Designing a Minibinder against a BlaI/MecI/CopY Family Transcriptional Regulator

The target is a BlaI/MecI/CopY family transcriptional regulator from Verrucomicrobiae.

Target sequence: MAGKPASSLTDNEWFLMNIVWELKRCAARDACKLAEERHGWAASTTKTYLSRLVEKGRLKATRIGNSFLYEPKSSLGASLREAADQLLEKMPGAFGGPLLAYMIGKTPLGADDVAALRKVLEEAEDDPDDGGGRP

Starting binder, the first working design: SEFDSLSEEETRELIELLEIQLDFAESVKERYAGDPDIRRAAINFIYALQAAISQLKDRLEELEAQ

Folding the sequences together gives this model.
């Protein structure tokens, strides 16, 4: 059964996923460097979370010689949508605005989505004189 | 990549839209600072947005170099 979503990520797992997404494909030492710079993590902590993200199916680890390369297993758009879903699920009512609701309904984000998101934002700020004369 | 179909202009527009969403997510984090579950979800969304924006900015630089 391919393609099933992985289990929910903890806050620290999200932090590390962000680093790997930013690097696109990285050795543990690269992730460790950024995690230490941004969050003060020891290298052993970062390596533990890399391992856990592989176990959760969120990262793919490929052995190259005597080290591992890590890369995201799901698309960044899918991960963005998942994080938006988790936020909307916890917020009271139907809060989230048109941009958040639109992003949840889409994966992947392509050219048509950019135009639609722009229109959603413009309609939230639209001028009342839009009465039928527009080309 | 999933962004490969975007033109230079579309990539720039998506970055702008995601930056607006990032500002919104930051405001949610601050507004709901007293609710750990909402704050945590907002932080996670902020991280995902920052990663997407960073990748799109890298792509924009590649497109501008063409």
């Amino acid at each position: 059964m391919a393609g099933k979503p992985a289990s929910s990520l903890t806050d620290n797992e999200w932090f590390l996923m962000n680093i790997v997404w930013e690097l696109k494909r990285c050795a543990a030492r690269d992730a460790c460097k950024l995690a230490e710079e941004r969050h003060g993590w020891a290298a052993s902590t970062t390596k533990t979370y890399l391992s856990r993200l592989v176990e959760k199916g969120r990262l793919k680890a490929t052995r190259i010689g005597n080290s591992f390369l890590y890369e995201p297993k799901s698309s960044l758009g899918a991960s963005l949508r998942e994080a938006a879903d988790q936020l909307l699920e916890k917020m009271p009512g139907a809060f989230g605005g048109p941009l958040l609701a639109y992003m949840i309904g889409k994966t992947p984000l392509g050219a048509d989505d950019v135009a639609a998101l722009r229109k959603v934002l413009e309609e939230a700020e639209d001028d009342p004189d839009d009465g039928g004369g527009r080309p | 990549s999933e962004f490969d179909s975007l033109s230079e202009e579309e990539t720039r527009e998506l970055i702008e839209l995601l930056e607006i969403q990032l500002d919104f997510a930051e405001s949610v984090k601050e507004r709901y600072a007293g609710d750990p579950d909402i704050r945590r979800a907002a932080i996670n969304f902020i991280y995902a947005l920052q990663a997407a924006i960073s990748q799109l900015k890298d792509r924009l630089e590649e497109l501008e170099a063409q």

Every structure and every binding effect described here is inferred by computation; none has been measured.

1. Problem: On the binder's helix 2, Ala51 rests against the target's Asn18, Trp21 and Leu76. On helix 1, Asp23 has no lasting contact with the target. What does the mutant D23A + A51I do?

Solution: It is predicted to leave binding about unchanged, so the working design stays as it is. Ile51 touches the target's Asn18, Trp21 and Glu22 but leaves Leu76, while binder Tyr47 gains hydrogen bonds to Glu22 and Arg38 and loses Trp14. These gains and losses may roughly cancel. Residue 23 makes no steady contact either way.

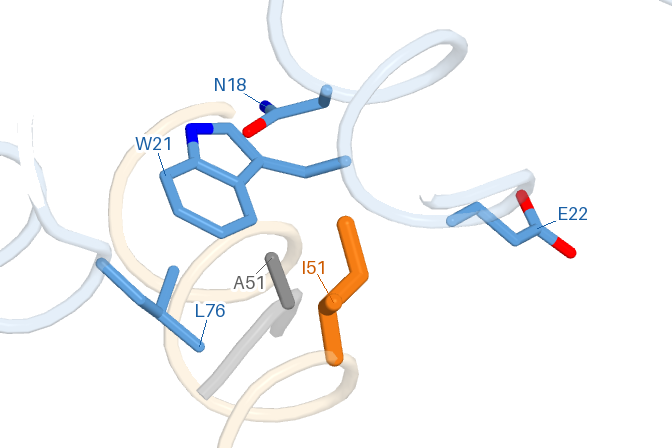
Close-up of A51I, with the old side chain in gray, the new one in orange and the target's Asn18, Trp21, Glu22 and Leu76 in blue. In every panel, a dashed line is a polar contact in that particular model; the description keeps to bonds found in a majority of the models.

2. Problem: Leu14 and Gln21 lie on the binder's helix 1, where Leu14 meets the target's Val114 and Gln21 meets Leu99. Lys57, on helix 2, has no steady partner. How does L14Y + Q21H + K57E fare?

Solution: This mutant is predicted to weaken binding greatly, and the working design is kept. The model settles on no reliable placement for it, so there are no new contacts to read. The old contacts don't show which mutation matters most.

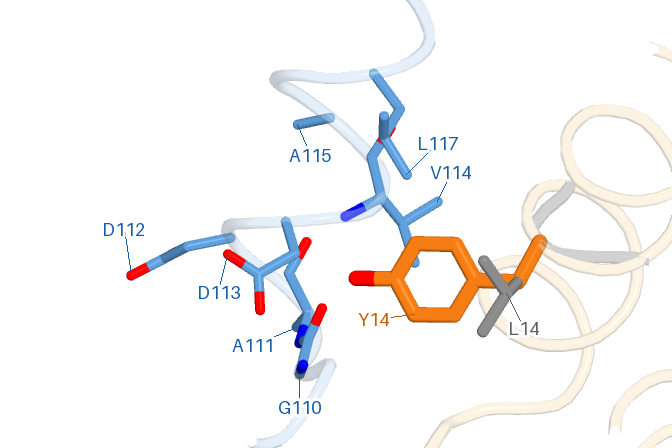
Close-up of L14Y, with the variant laid onto the earlier design's pose and the target's Gly110, Ala111, Asp112, Asp113, Val114, Ala115 and Leu117 shown.

3. Problem: Three positions on the binder's helix 2 change together in A42E + L49I + A51R. Ala42 only grazes the target's Leu87, Leu49 sits on Leu80, and Ala51 touches Asn18, Trp21 and Leu76. Does the interface accept the new side chains?

Solution: Binding is predicted to weaken greatly, and none of the three is carried forward. The mutant has no trustworthy modelled pose. One possible reason is that Glu42 brings a charge next to the nonpolar Leu87, but the three effects can't be separated.

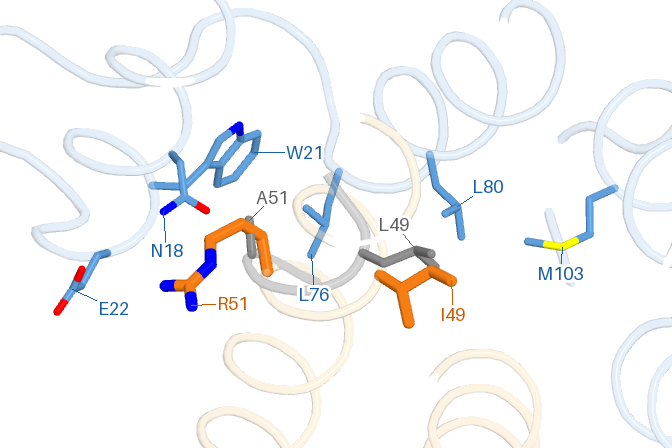
Close-up of A51R and L49I, with the target's Asn18, Trp21, Glu22, Leu76, Leu80 and Met103 shown.

4. Problem: Glu2, in the binder's N-terminal loop, touches the target's Ser75 and Leu76, and its side chain hydrogen-bonds to the backbone of Leu76 and Gly77. On helix 2, Ala48 meets Leu80, Ala51 meets Asn18, Trp21 and Leu76, and Asp58 comes near Lys24. What follows from E2L + A48V + A51I + D58S?

Solution: The mutant is predicted to weaken binding by a large margin, so the working design remains the starting one. No dependable pose emerges. Leucine's side chain cannot form the hydrogen bonds that Glu2 makes, which may contribute, though four mutations share the result.

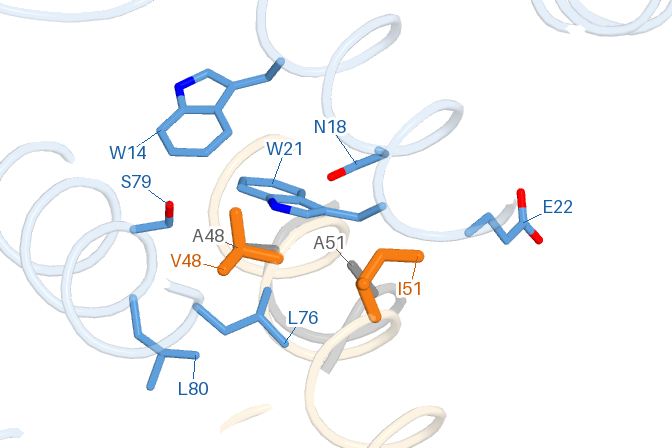
Close-up of A48V and A51I, with the target's Trp14, Asn18, Trp21, Glu22, Leu76, Ser79 and Leu80 shown.

5. Problem: On the binder's helix 1, Leu17 lies against the target's Leu117 and Arg118, and Tyr32 against Pro92. Pro36, at helix 2, has no steady contact. Is L17Y + Y32F + P36S an improvement?

Solution: No; it is predicted to weaken binding, and the working design is unchanged. The model gives no reliable position for the new side chains. Tyrosine is bulkier than leucine and may fit poorly at position 17, but the other two mutations could also be responsible.

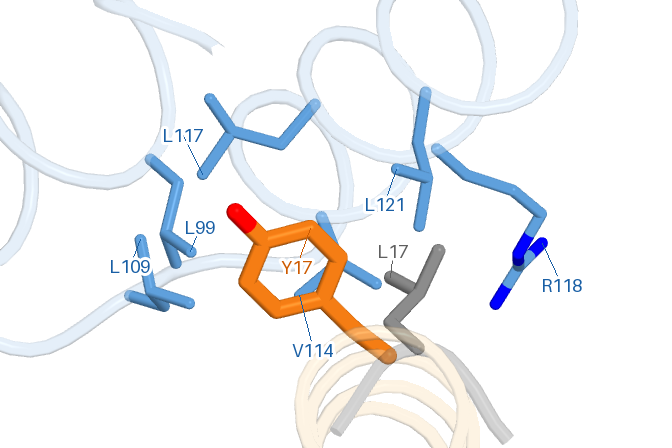
Close-up of L17Y, with the target's Leu99, Leu109, Val114, Leu117, Arg118 and Leu121 shown.

6. Problem: Ile20, on the binder's helix 1, lightly brushes the target's Leu99 and Leu121. On helix 2, Arg40 touches Asp11 and Ala48 touches Leu80. What does I20K + R40Q + A48L change?

Solution: This mutant is predicted to strengthen binding, and all three mutations enter the working design. Leu48 now reaches the target's Trp14, Trp21, Ser79 and Leu80, and Lys20 forms a salt bridge with Glu125. Gln40 has only a faint contact with Leu9, and binder Phe45 loses Met103. The larger nonpolar side chain at 48 is a plausible source of the gain, though it isn't isolated here.

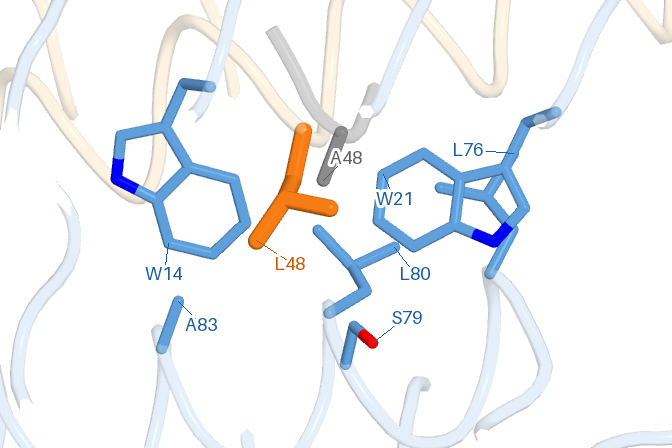
Close-up of A48L, with the target's Trp14, Trp21, Leu76, Ser79, Leu80 and Ala83 shown.

7. Problem: In the working design, Glu10 and Gln21 of helix 1 touch the target's Ala111 and Met103. On helix 2, Asp37 touches Lys90, and Leu48 covers Trp14, Trp21, Ser79 and Leu80. How does E10Q + Q21H + D37E + L48A compare?

Solution: It is predicted to weaken binding and is set aside. Ala48 keeps only Leu80, a loss of nonpolar contact that may explain the result. Gln10 stays on Ala111, and His21 moves to Leu99 and Leu121. Glu37 gains a salt bridge with Lys90, as binder Asp58 does with Lys24, yet these gains don't rescue the mutant. Elsewhere, binder Asn44 loses its hydrogen bond to Trp14, and Gln55 loses its bond to the backbone of Trp21.

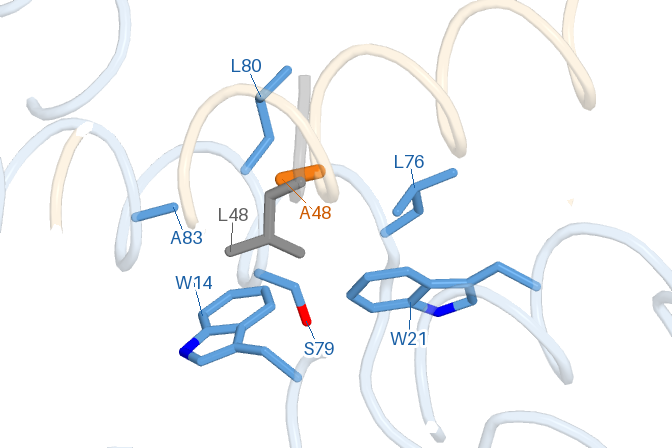
Close-up of L48A, with the target's Trp14, Trp21, Leu76, Ser79, Leu80 and Ala83 shown.

8. Problem: Can the binder carry more aromatic side chains? The mutant is E2Y + I38Y + L48W + A52F. Glu2, in the loop, touches the target's Ser75 and Leu76 and hydrogen-bonds to the backbone of Leu76 and Gly77. On helix 2, Ile38 meets Lys90 and Met91, Leu48 meets Trp14, Trp21, Ser79 and Leu80, and Ala52 meets Leu76.

Solution: Binding is predicted to weaken greatly, leaving the working design in place. The model finds no convincing pose. The three helix 2 replacements are all larger than the residues they replace, so crowding is a reasonable guess, but no single mutation can be blamed.

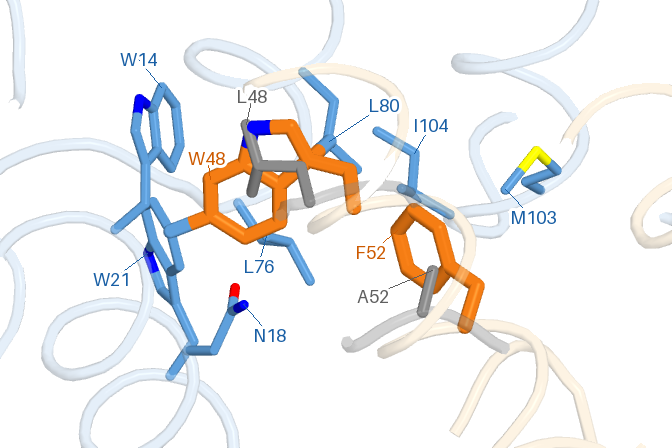
Close-up of L48W and A52F, with the target's Trp14, Asn18, Trp21, Leu76, Leu80, Met103 and Ile104 shown.

9. Problem: Glu13, on helix 1, touches the target's Val114 and forms a salt bridge with Arg118. On helix 2, Ile38 meets Lys90 and Met91, Ala42 grazes Leu87, and Gln55 touches Leu76 and hydrogen-bonds to the backbone of Trp21. What is the effect of E13L + I38R + A42Y + Q55K?

Solution: The mutant is predicted to weaken binding, so nothing is carried forward. The binder shifts on the target. Leu13 touches Val114, Leu117 and Arg118, Tyr42 reaches Leu87 and Met91, and Lys55 keeps Leu76. Arg38, however, has only a slight contact with Lys90; both are positively charged, so repulsion may play a part. Binder residues Glu2, Val28 and Asp37 also lose contacts, with Leu76, Met91 and Lys90 respectively.

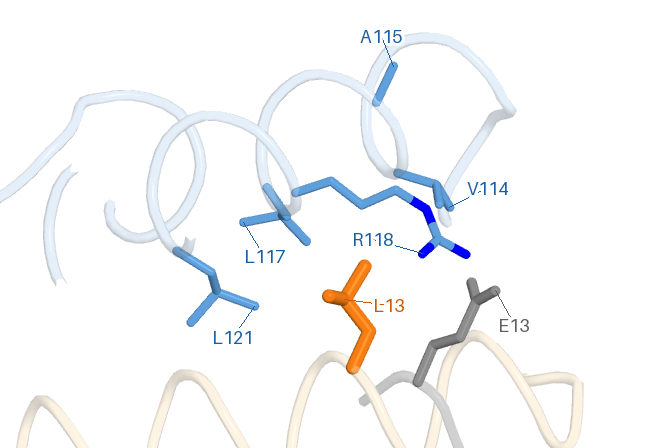
Close-up of E13L, with the target's Val114, Ala115, Leu117, Arg118 and Leu121 shown.

10. Problem: Three helix 1 residues and one from helix 2 change in E13Q + L17T + Q21L + Y47D. Glu13 touches the target's Val114 and pairs with Arg118, Leu17 meets Leu121, Gln21 meets Met103, and Tyr47 meets Asp11 and Trp14. Does this exchange pay?

Solution: It is predicted to weaken binding, and the working design stands. In a shifted pose, Gln13 has no steady partner, Thr17 touches Leu109, and Leu21 touches Leu99 and Tyr102. Asp47 keeps Trp14 but not Asp11, perhaps because the two carry the same negative charge. The other mutations may matter as much.

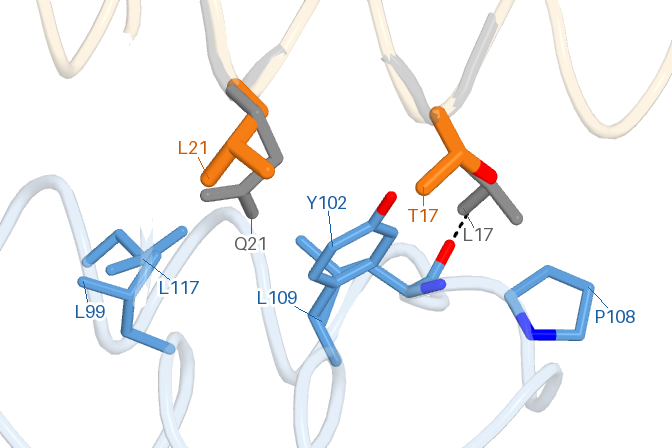
Close-up of Q21L and L17T, with the old binder laid onto the new pose and the target's Leu99, Tyr102, Pro108, Leu109 and Leu117 shown.

11. Problem: Ile38 and Gln55 both belong to the binder's helix 2. Ile38 sits by the target's Lys90 and Met91; Gln55 touches Leu76 and hydrogen-bonds to the backbone of Trp21. What does I38W + Q55V bring?

Solution: A large loss: the mutant is predicted to weaken binding greatly, and it is dropped. With no reliable pose, its contacts can't be described. Tryptophan is much larger than isoleucine and may not fit beside Lys90 and Met91, though Q55V could share the blame.

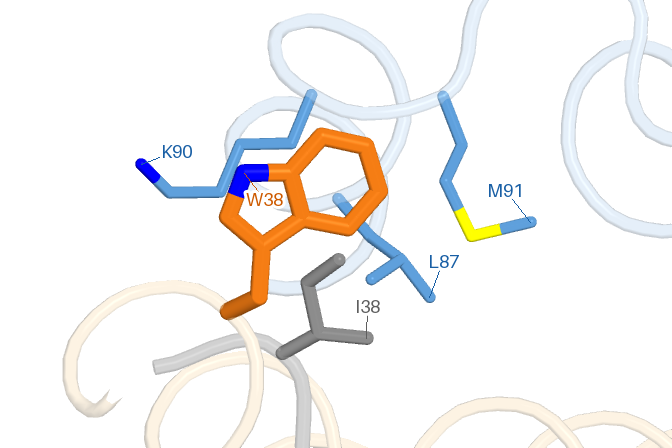
Close-up of I38W, with the target's Leu87, Lys90 and Met91 shown.

12. Problem: Two nonpolar residues on the binder's helix 1 give way to polar ones in L17T + F24R. Leu17 touches the target's Leu121, and Phe24 touches Phe95. Which way does binding go?

Solution: The mutant is predicted to strengthen binding, and both mutations join the working design. The contacts don't explain why. Thr17 has no steady partner, Arg24 only skims Glu125, and the shifted binder also loses the hydrogen bonds from Asn44 to Trp14 and from Gln55 to the backbone of Trp21.

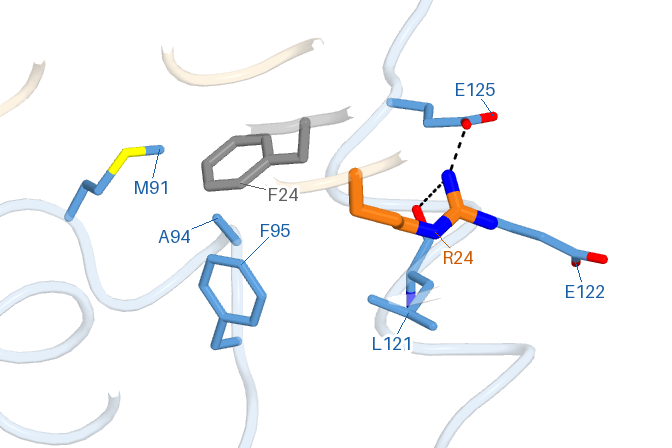
Close-up of F24R, with the target's Met91, Ala94, Phe95, Leu121, Glu122 and Glu125 shown.

13. Problem: Leu6, in the binder's N-terminal loop, has a marginal contact with the target's Thr107, and Ala42, on helix 2, has one with Leu87. How much can L6I + A42G matter?

Solution: A great deal, it seems: the mutant is predicted to weaken binding greatly, and the working design is kept. No solid pose is found. Glycine tends to loosen helices, so A42G may disturb helix 2, but the pair is not separated.

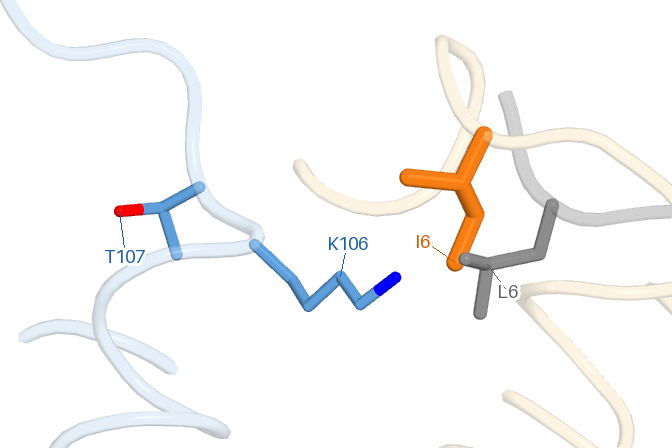
Close-up of L6I, with the target's Lys106 and Thr107 shown.

14. Problem: The mutant L14Y + R24F + D37G + A51I restores the original phenylalanine at position 24. On helix 1, Leu14 has no steady contact and Arg24 only a slight one with the target's Glu125. On helix 2, Asp37 touches Lys90 and Ala51 touches Leu76. What happens?

Solution: Binding is predicted to strengthen, and all four mutations are carried forward. In a shifted pose, Phe24 reaches the target's Phe95, Met103 and Leu117, and Ile51 reaches Asn18, Trp21 and Glu22. Tyr14 lightly meets Gly77 and Leu80, while Gly37 keeps a trace of contact with Lys90. Binder Gln21 also gains a hydrogen bond to the backbone of Met103, though Tyr47 loses Asp11. The added nonpolar contact from Phe24 and Ile51 may help, but the four mutations share the credit.

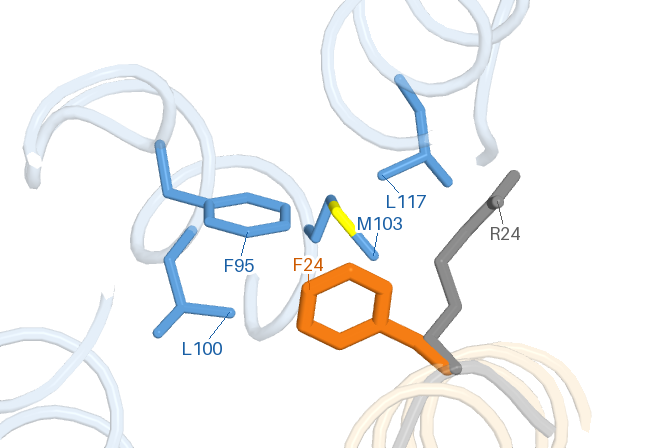
Close-up of R24F, with the old binder laid onto the new pose and the target's Phe95, Leu100, Met103 and Leu117 shown.

15. Problem: What if two helix 2 side chains shrink to alanine? In L48A + I51A, Leu48 starts on the target's Trp14, Trp21, Leu76, Ser79 and Leu80, and Ile51 on Asn18, Trp21 and Glu22.

Solution: The mutant is predicted to weaken binding greatly and is rejected. Ala48 retains Trp21 and Leu80, while Ala51 touches Trp21 and Leu76. The pose moves, and binder Phe24 loses Phe95 and Leu117. A new salt bridge between binder Asp58 and Lys24 doesn't compensate. The likely reason is the lost nonpolar bulk, shared between the two positions.

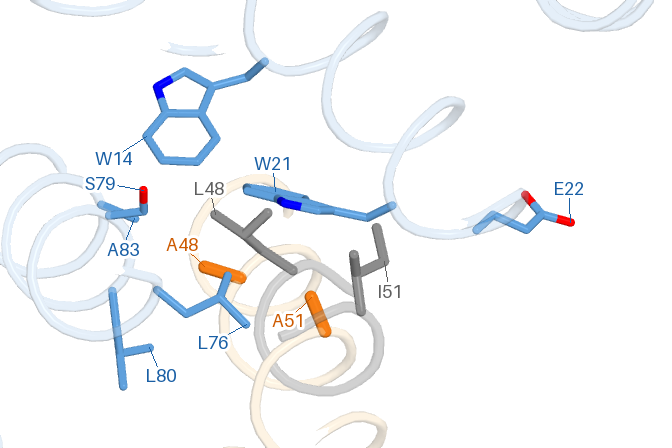
Close-up of L48A and I51A, with the target's Trp14, Trp21, Glu22, Leu76, Ser79, Leu80 and Ala83 shown.

16. Problem: Gln21, on helix 1, touches the target's Met103 and hydrogen-bonds to its backbone. On helix 2, Ile38 meets Lys90 and Met91, and Phe45 meets Leu80, Ala83 and Ala84. Does Q21N + I38Y + F45V hold on?

Solution: It is predicted to weaken binding by a wide margin, so the working design doesn't change. The model offers no secure pose. Valine is smaller than phenylalanine and has no ring, so it may cover less of the nonpolar surface at Leu80, Ala83 and Ala84; the other mutations remain possible causes.

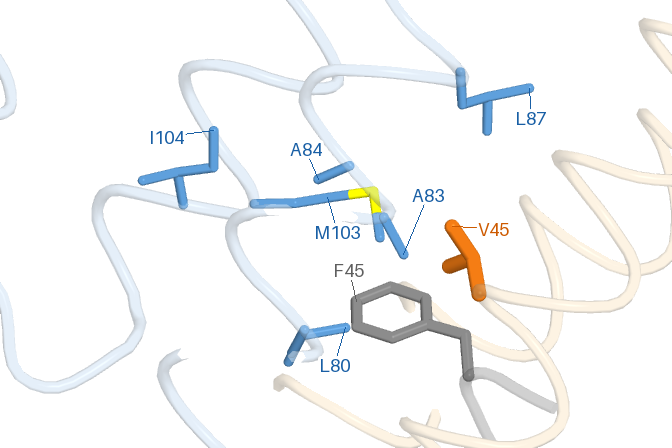
Close-up of F45V, with the target's Leu80, Ala83, Ala84, Leu87, Met103 and Ile104 shown.

17. Problem: Four helix 2 residues are replaced in A41F + F45A + Y47R + L48F. Ala41 touches the target's Leu87 and Lys90; Phe45 touches Leu80, Ala83 and Ala84; Tyr47 touches Asn18 and hydrogen-bonds to Glu22 and Arg38; Leu48 covers Trp14, Trp21, Leu76, Ser79 and Leu80. Can the helix be repacked this way?

Solution: The prediction says no: the mutant is predicted to weaken binding greatly, and none of it is kept. No pose is reliable enough to read. Ala45 gives up the large nonpolar ring of Phe45, a plausible part of the loss, but the mutations can't be told apart.

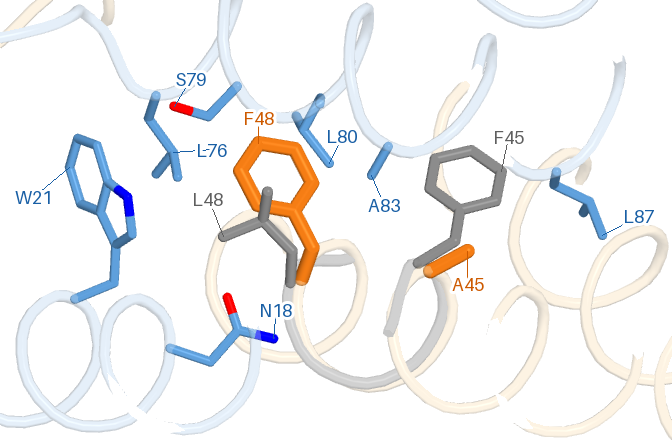
Close-up of L48F and F45A, with the variant laid onto the earlier design's pose and the target's Asn18, Trp21, Leu76, Ser79, Leu80, Ala83 and Leu87 shown.

18. Problem: Glu2, in the loop, touches the target's Ser75 and Leu76 and hydrogen-bonds to the backbone of Leu76 and Gly77. On helix 2, Ile38 meets Lys90 and Met91, Asn44 touches Trp14 and hydrogen-bonds to Asp11, with a further backbone hydrogen bond to Asn18, and Leu49 meets Leu80. What does E2K + I38V + N44E + L49P do?

Solution: This mutant is predicted to weaken binding greatly, and the working design is retained. It has no dependable pose. Proline usually breaks or kinks a helix, so L49P may disrupt helix 2, although any of the four could contribute.

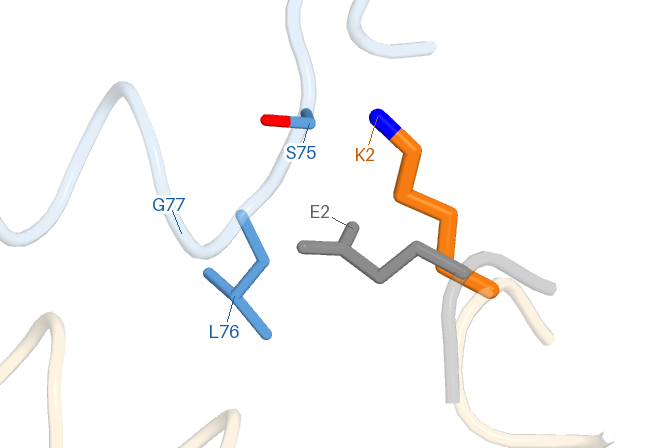
Close-up of E2K, with the variant laid onto the earlier design's pose and the target's Ser75, Leu76 and Gly77 shown.

The best design overall is the mutant from paragraph 14. It differs from the starting binder by L14Y + L17T + I20K + D37G + R40Q + A48L + A51I, with Phe24 as it was at the start, and it is predicted to bind far more strongly than that starting binder.

Final design: SEFDSLSEEETREYIETLEKQLDFAESVKERYAGDPGIRQAAINFIYLLQIAISQLKDRLEELEAQ

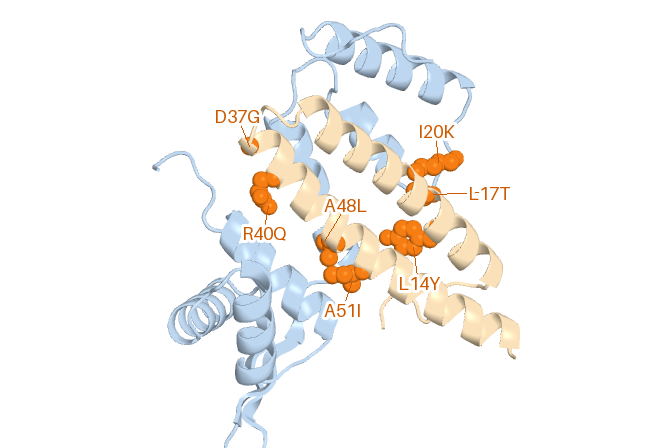
The whole final complex, with the target in pale blue, the binder in pale orange and the side chains that differ from the start as orange spheres.

What does this target want from a binder? The predictions favor a nonpolar face on helix 2. Leu48 and Ile51 meet the target around Trp14, Trp21 and Leu80, and trimming both to alanine is costly. Position 48 seems to favor leucine's size, since mutants with valine, phenylalanine or tryptophan there all do worse. Phe45 belongs over Leu80, Ala83 and Ala84, and Ile38 beside Lys90 and Met91; every mutant that changes either one loses.

Polar side chains matter at particular places. The predictions favor Glu2 for its hydrogen bonds to the backbone of Leu76 and Gly77, Gln21 for its bond to the backbone of Met103, Asn44 for Asp11, and Tyr47 for Glu22 and Arg38. Arg31 forms a salt bridge with Glu125, but it is never varied, so its importance is untested.

On helix 1, Phe24 suits the final pose, although arginine there appears in one improved mutant. Thr17 appears in both a weaker and a stronger mutant, so its value depends on its surroundings.

The safest reading is to avoid bulky aromatics at 38 and 48, charge at 42 and 51, glycine at 42 and proline at 49. Because every mutant combines mutations, these are leads for single-mutation tests, not settled rules.